# Design review: a minibinder for an archaeal iron transporter

The target was an iron transporter from Archaea, or possibly one domain of it.

Target sequence: MAKCTKCGEEVPAGADLPPQAASYPACPKCWAGWKEYQVIVMNEMRLDMSMPEHRKLLKKHEKVFLGVLKPDGGVSDYTDEDNRKPDEQA

Starting binder: GMSFDLDSNRDMRRLWRILKRLYRRNGGKIERTMREARRLRDRSNFKGPSRAFVDGEFYYLLDDIAEQ

Predicted starting complex, target first:
């Protein structure tokens, strides 16, 4: 019984999910939202799905949209991540 | 032939399983797999998007298959 990585709602067993849902738990509504947003990303960035680097870029947008990855690529750990004082050592 | 509605999760899950078998049969090589996938496309009916969009969906699914 997993919770949606984007909205936090429970994802029931047997929910009607796309095949990519095996990779991480998002609910049907959030996956449907990604399907719509995917088209926008592909058109705005002129993605050519035959190009491996473009597929990696689309996958990154997917993970960010679904709450699996932070927008800047950082870890979802709030402890000292943005407040860390740099130690300048030579 | 077979019919796939690209807006149906059930049909996309079925398509994913077919593409996964083709992927493994073609040594895990996406472009080689696409040669067979295009033959599947030509023998199947797809609702909604153009044939060019269908190939994009194939690449998207194959990329996910390759990550697993």
């Amino acid at each position: 019984m997993a919770k949606c990585t984007k909205c936090g709602e429970e994802v029931p067993a047997g929910a009607d999910l796309p095949p990519q849902a095996a990779s991480y738990p998002a609910c049907p509504k959030c996956w449907a939202g990604w399907k719509e947003y995917q088209v926008i990303v592909m058109n705005e960035m002129r993605l050519d799905m035959s190009m491996p680097e473009h597929r990696k870029l689309l996958k990154k947008h997917e993970k960010v949209f679904l709450g699996v990855l932070k927008p800047d690529g950082g870890v979802s750990d709030y402890t000292d991540e943005d407040n860390r004082k740099p130690d300048e050592q030579a | 032939g077979m019919s796939f509605d690209l807006d149906s999760n059930r049909d996309m899950r079925r398509l994913w399983r077919i593409l996964k078998r083709l992927y493994r049969r073609n040594g895990g090589k996406i472009e080689r797999t696409m040669r067979e996938a295009r033959r599947l496309r030509d023998r199947s009916n797809f609702k909604g998007p153009s044939r060019a969009f269908v190939d994009g969906e194939f690449y998207y699914l194959l990329d996910d298959i390759a990550e697993q």

All structures and binding effects here were computed, and experiments would be needed to confirm them.

## Candidate 1

The binder received M to I at position 12, R to Y at 13 and Y to D at 59. In helix 1, M12 and R13 had rested on target P19, with R13 also salt-bridging target D16 and hydrogen-bonding the L17 backbone. In helix 3, Y59 had covered target M49, S50 and R55.

The candidate ranked about level with the start, which remained the working design. I12 still met target P19, Y13 lay against P18 and P19, and D59 salt-bridged target R55. The new contacts may have offset the lost ones.

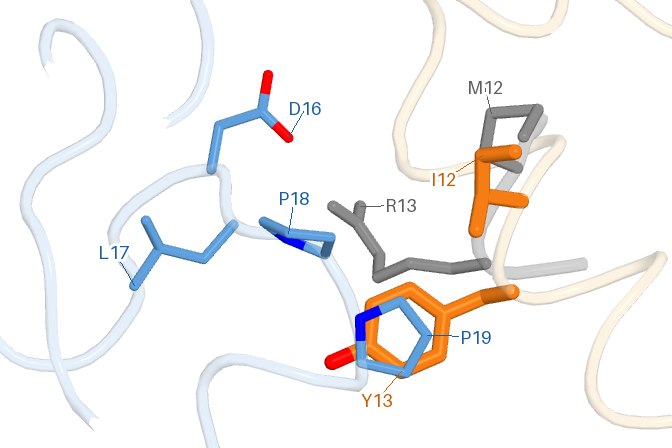
R to Y at 13 and M to I at 12 near target D16 and P19, with old side chains gray, new ones orange and target residues blue. Each close-up shows one of several predicted models, with close polar atoms joined by dashes; a bond that most other predictions lack is treated as absent in the text.

## Candidate 2

Next came N to M at position 9, W to R at 16 and E to Q at 31. In helix 1, N9 had hydrogen-bonded the target's D16 backbone and nestled against its D16–P18 loop, while W16 met target P19. E31, in helix 2, had grazed target S50.

This combination ranked far lower. No reliable complex emerged, so the cause was unclear, though an arginine may be a poor replacement for an aromatic ring against proline.

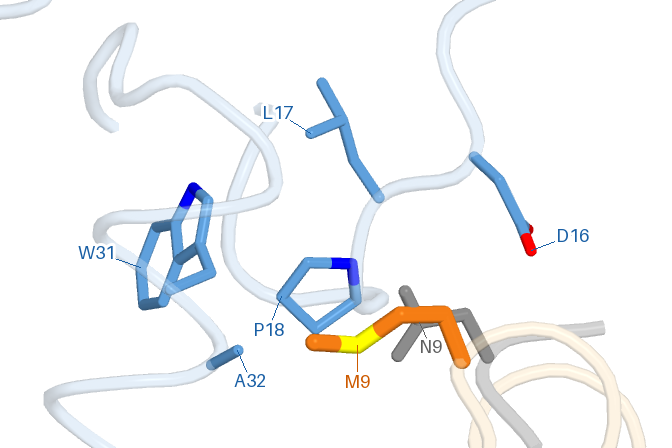
N to M at 9 beside target D16, L17 and P18.

## Candidate 3

This candidate combined N to F at position 9, R to I at 13 and E to W at 67. N9 and R13 had held the target's D16 loop, and E67 in helix 3 had brushed target K59 and K63.

Predicted binding was essentially unchanged, and nothing was adopted. F9 covered the loop and reached target W31 and A32, I13 met target P19, and W67 found target D82. Added nonpolar contact may have compensated for the missing polar bonds.

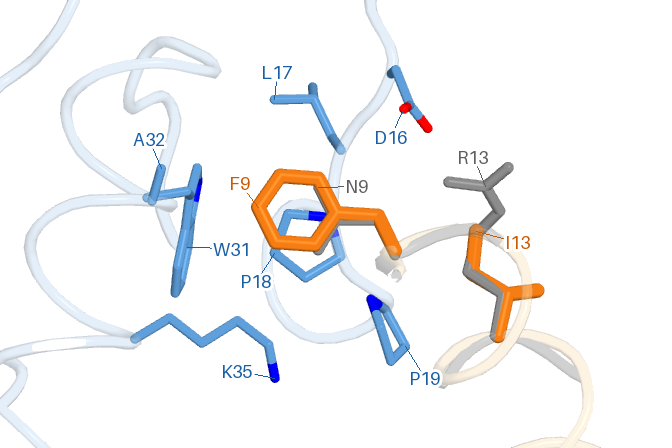
N to F at 9 and R to I at 13 near target D16, P19 and W31, with the old binder overlaid on the new pose.

## Candidate 4

The substitutions were M to F at position 12, Y to T at 59 and D to R at 63. M12 had touched target P19, Y59 had covered target M49, S50 and R55, and D63 in helix 3 had salt-bridged that arginine.

Binding was predicted to diminish greatly, and the binder could not be placed reliably. Repulsion between binder R63 and target R55 was plausible, but was not tested alone.

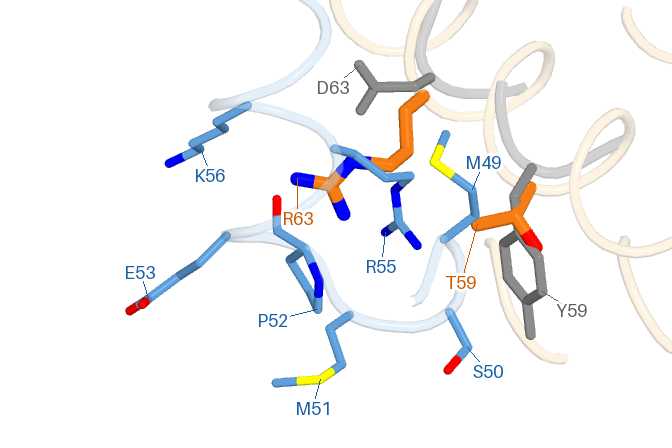
D to R at 63 and Y to T at 59 near target M49 and R55, overlaid on the earlier pose.

## Candidate 5

Here the binder took R to M at position 10, K to R at 47 and E to Q at 57. R10 in helix 1 had grazed target D16, and E57 in helix 3 had grazed target Q38. Loop residue K47 had no lasting contact.

It ranked far higher and became the working design. Q57 hydrogen-bonded target Q38, M10 and R47 gained no contacts, and binder F53 settled on target V39, although D64 left target Q20 and S23. An amide both donates and accepts hydrogen bonds, which may have suited Q38, but the gain belonged to the whole set.

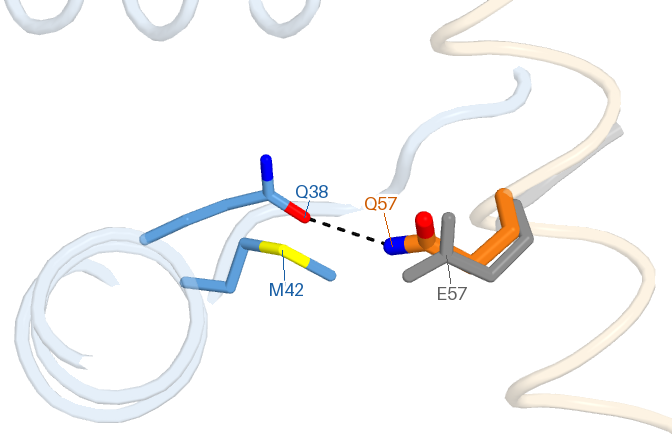
E to Q at 57 beside target Q38 and M42.

## Candidate 6

N to D at position 9 was joined by F to E at 53 and E to K at 67. N9 had held the target's D16 loop, F53 in helix 3 had rested on target V39, and E67 had no stable partner.

The result ranked far below the working design. D9 salt-bridged target K35 but sat near the like-charged D16, E53 lost steady contact, and K67 only brushed target K59. Repulsion and lost hydrophobic packing probably outweighed the new bridge.

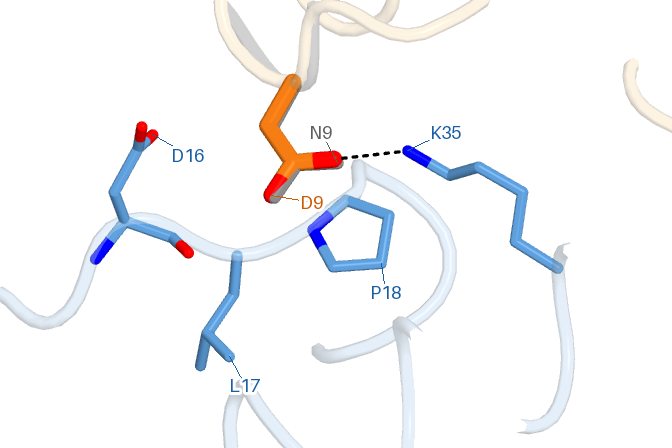
N to D at 9 near target D16 and K35.

## Candidate 7

This candidate paired N to Y at position 26, in helix 1, with I to Y at 30, in helix 2. N26 had no persistent target contact, and I30 had skimmed target R55.

The pair was predicted to boost binding and was carried forward. Neither tyrosine gained a contact, but binder Y60 gave up hydrogen bonds to target Q20 and W34 and bonded the target's K59 backbone. The effect may have been indirect.

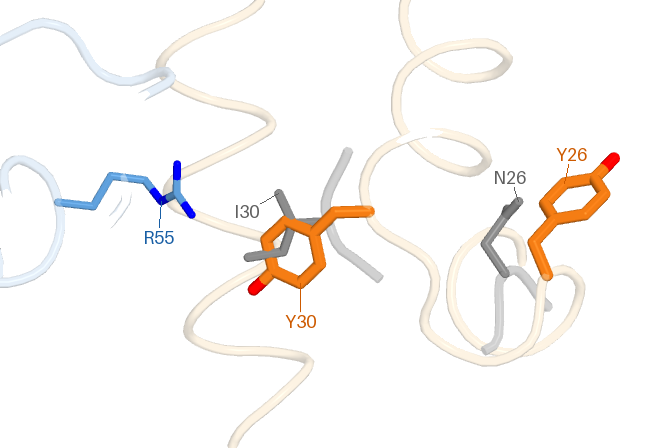
I to Y at 30 and N to Y at 26, with target R55.

## Candidate 8

The binder received R to N at position 13, Y to F at 59 and D to W at 64. R13 and D64 had salt-bridged target D16 and K59, respectively, and Y59 had covered target M49, S50 and R55.

It ranked far lower, with no dependable arrangement of the complex. Earlier candidates had tolerated replacing R13 and Y59, which cast suspicion on W64 without isolating it.

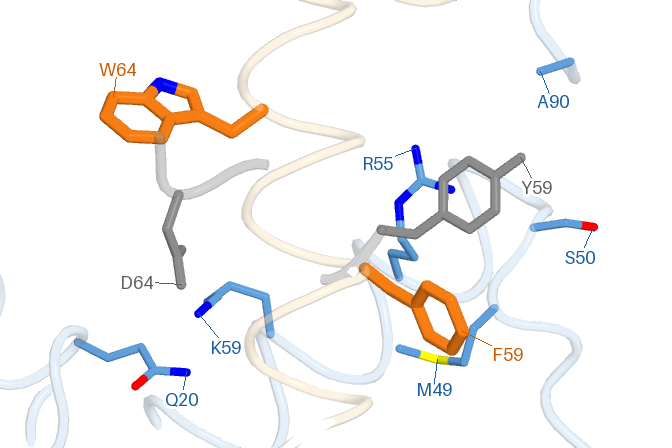
Y to F at 59 and D to W at 64 near target R55 and K59, overlaid on the earlier pose.

## Candidate 9

N to Y at position 9 came with Y to F at 30. N9 had hydrogen-bonded target K35 and the D16 backbone, while Y30 had skimmed target R55.

The pair ranked lower. Y9 hydrogen-bonded the backbone of target W31 and A32, and F30 leaned on target R55. However, the binder shifted, separating F53 from target M42 and breaking the bond from Q57 to target Q38. That displacement may have cost more than the new contacts offered.

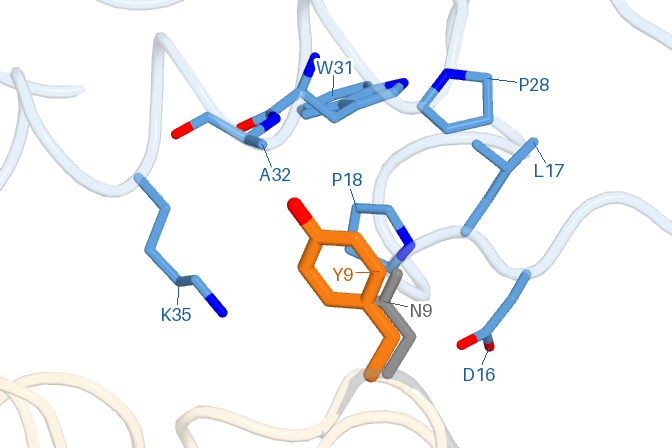
N to Y at 9 near target D16, W31, A32 and K35.

## Candidate 10

The substitutions were M to D at position 10, M to T at 12 and Y to F at 60. M10 had grazed target D16, and M12 had met target P19. Y60, in helix 3, had sat among target M49, L58 and K59, hydrogen-bonding E62 and the K59 backbone.

Predicted binding diminished sharply. F60 kept the packing but lost the hydrogen bonds, while D10 and T12 retained their predecessors' contacts. The missing hydroxyl was a likely contributor, perhaps along with an acid near target D16.

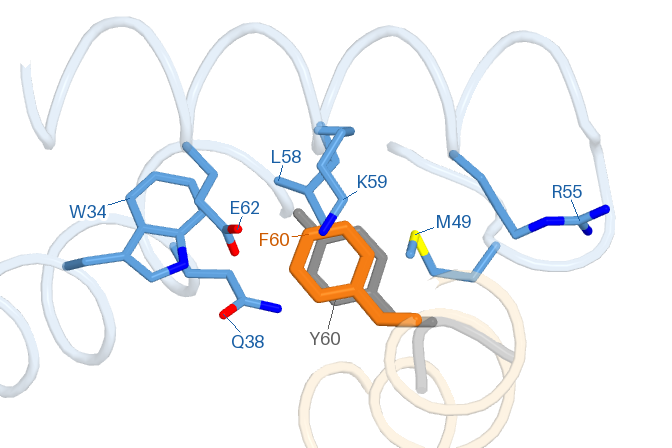
Y to F at 60 among target M49, L58, K59 and E62.

## Candidate 11

This set comprised D to S at position 7, R to E at 13 and Y to K at 60. Loop residue D7 had bonded target K35 through its own backbone, R13 had paired with target D16, and Y60 had bonded target K59 and E62.

It ranked far lower. S7 and E13 kept only glancing contacts, while K60 lay along target M49 and L58 and salt-bridged E62. That bridge apparently could not make up for losing the ring and the other polar bonds.

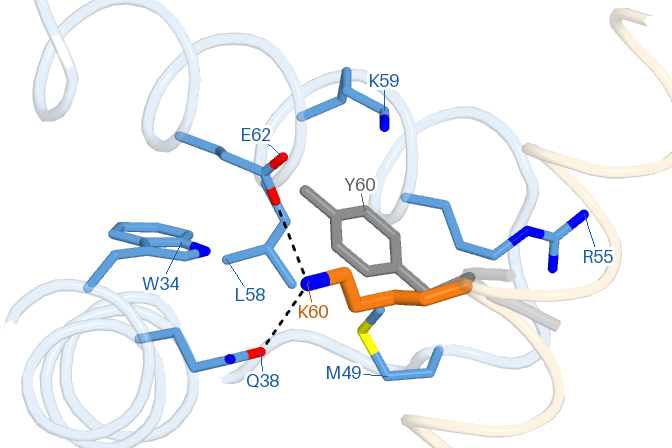
Y to K at 60 near target M49, L58 and E62.

## Candidate 12

Next were N to K at position 9, E to R at 31 and F to S at 53. N9 had bonded target D16 and K35, E31 had touched target A90, and F53 had rested on target M42.

Together they were predicted to diminish binding severely, leaving no trustworthy pose. A lysine near target K35 and the loss of the F53 ring were both possible causes.

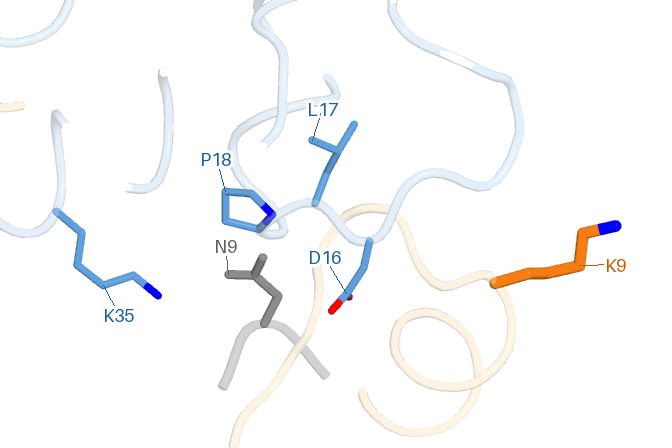
N to K at 9 near target D16 and K35, overlaid on the earlier pose.

## Candidate 13

The binder took E to W at position 31, Q to S at 57 and D to E at 64. E31 had touched target A90, Q57 had hydrogen-bonded target Q38, and D64 had salt-bridged target K59.

This candidate ranked far lower, and its placement was uncertain. Serine may have been too short to reach target Q38, but no dependable contacts were available to show it.

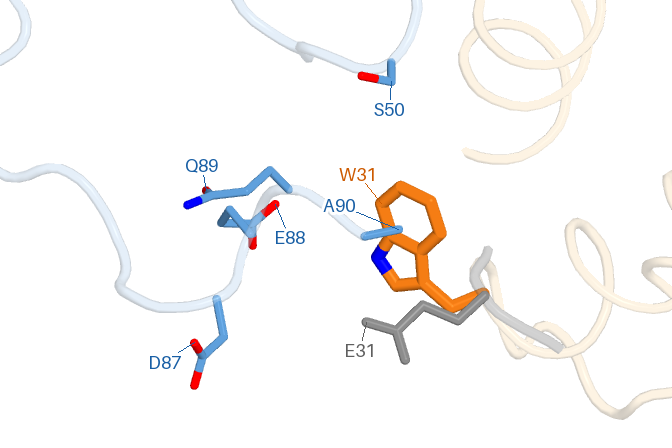
E to W at 31 near target S50 and A90, overlaid on the earlier pose.

## Candidate 14

M to A at position 10 accompanied M to F at 12 and D to S at 64. The old residues had, respectively, grazed target D16, rested on P19 and salt-bridged K59.

The ranking was much lower. A10 still grazed target D16, F12 reached target K35 as well as P19, and S64 hydrogen-bonded target K59. Binder F53 left target M42, and Y60 lost its bond to the target backbone. The lost charge pair or the bulk at 12 may have unsettled helix 3.

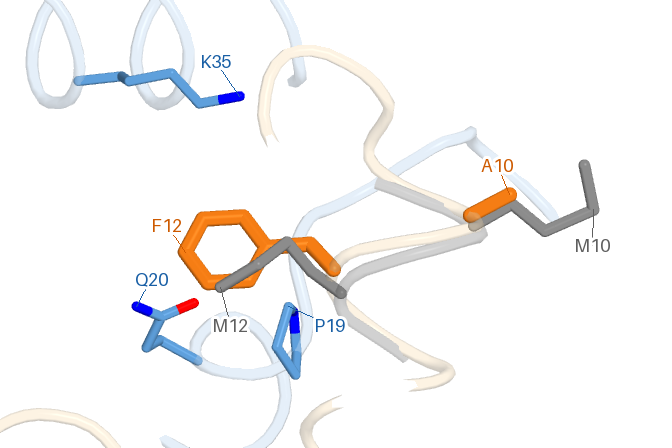
M to F at 12 and M to A at 10, with target P19, Q20 and K35.

## Candidate 15

The substitutions were D to N at position 7, K to E at 20 and K to S at 29. The D7 backbone had bonded target K35, whereas K20 in helix 1 and K29 in the following loop had no lasting target contact.

They were predicted to boost binding, and this became the working design. N7 only brushed target K35, E20 and S29 stayed off the interface, and binder L61 gained contact with target Q20. These small changes did not clearly explain the gain.

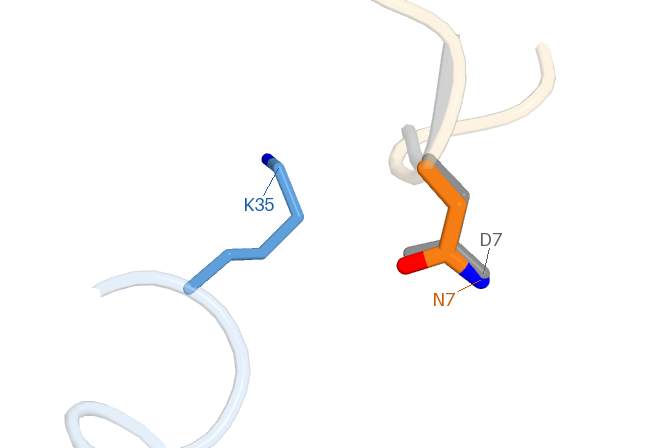
D to N at 7 beside target K35.

## Candidate 16

This candidate carried M to R at position 10, S to D at 29 and P to W at 49. M10 had grazed target D16, and loop residues S29 and P49 had no stable target partners.

It ranked lower. The new side chains gained no contacts, but binder Y60 returned to target Q20 and W34, leaving M49, L58 and its bond to the K59 backbone. That rearrangement may have been responsible, though its trigger was unclear.

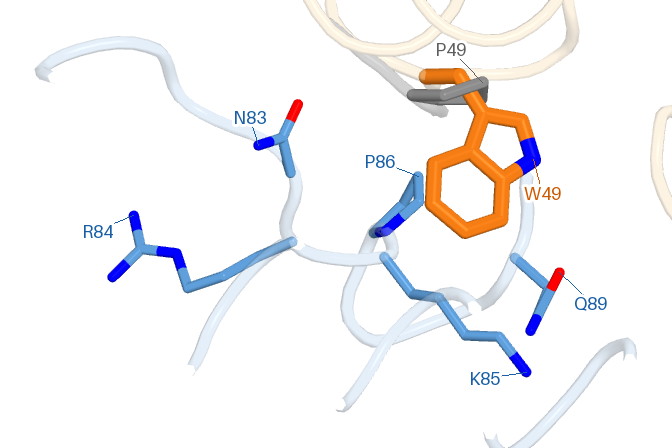
P to W at 49 with target N83–P86 and Q89, the old binder overlaid on the new pose.

## Candidate 17

Y to Q at position 30 was combined with Y to N at 60 and D to R at 63. Y30 had skimmed target R55, D63 had salt-bridged it, and Y60 had engaged target M49, L58, K59 and E62.

Binding was predicted to diminish greatly. Q30 had no steady contact, N60 made only faint ones, and R63 lay against target K59. Losing both the aromatic packing and the salt bridge probably weakened the hold of helix 3.

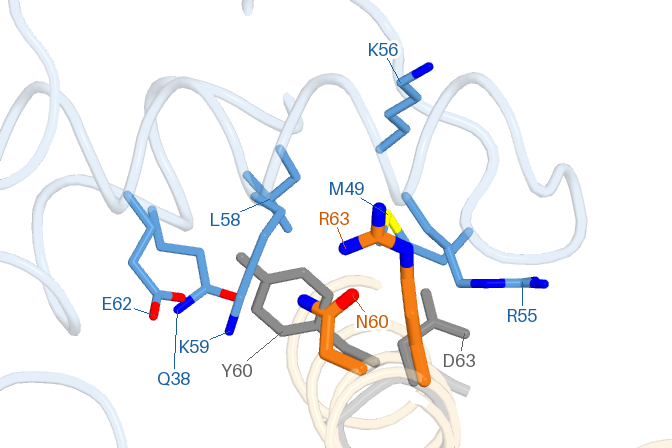
Y to N at 60 and D to R at 63 near target R55, L58, K59 and E62.

## Candidate 18

N to L at position 9 was paired with G to S at 56. N9 had hydrogen-bonded the target's D16 loop, and G56 in helix 3 had just reached target M49.

The pair ranked far lower. L9 kept the loop packing without the bond, S56 pressed on target M42 and M49, and binder Y60 moved from target M49 and L58 to Q20 and W34. M12 also left target P19. Because candidate 3 had tolerated losing the N9 bond, crowding at 56 was a plausible contributor.

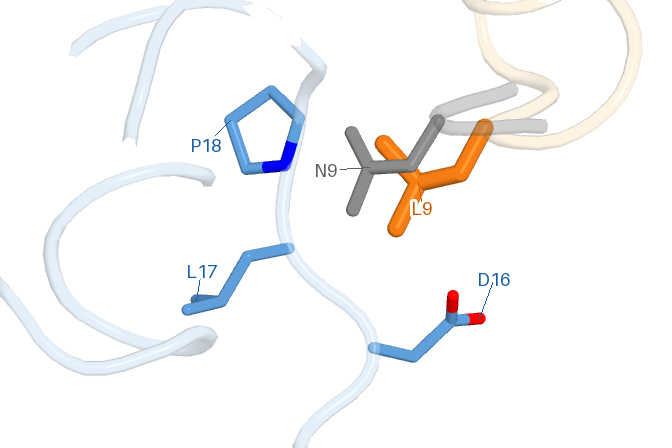
N to L at 9 beside target D16, L17 and P18.

## Final design and what the predictions favored

The best design was candidate 15, which retained the substitutions of candidates 5 and 7 and ranked far higher than the start.

Final binder: GMSFDLNSNMDMRRLWRILERLYRRYGGSYERTMREARRLRDRSNFRGPSRAFVDGQFYYLLDDIAEQ

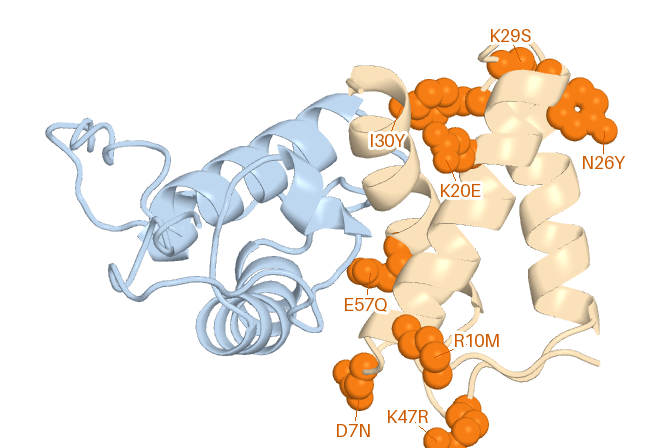
The final complex, with the target pale blue, the binder pale orange and side chains that differ from the start as orange spheres.

Around the target's D16–P19 stretch, the predictions favored a small amide at binder position 9 for the backbone, R13 for the charge of D16, and nonpolar M12 and W16 over P19. The binder's L6 backbone added a bond to target K35. Some combinations tolerated F9, I12, Y13 or I13 without benefit, whereas every candidate with a charge at 9, an acid at 13 or phenylalanine at 12 ranked far lower.

On helix 3, they favored hydrophobic F53 against target V39 and M42, the Q57 amide for target Q38, and L61 against target Q20. Position 60 appeared to need tyrosine's ring and hydroxyl, seated among target M49, L58 and K59 and bonded to E62. Aspartates at 63 and 64 matched target R55 and K59. Y59 covered target M49, S50 and R55, although aspartate was tolerated there once.

Every substitution came in a group, so these preferences remained inferences, and some gains arose without new contacts at the substituted positions. The predictions argued against polar residues at 53, enlarging G56, replacing Y60 or D64, and placing a positive charge at 63.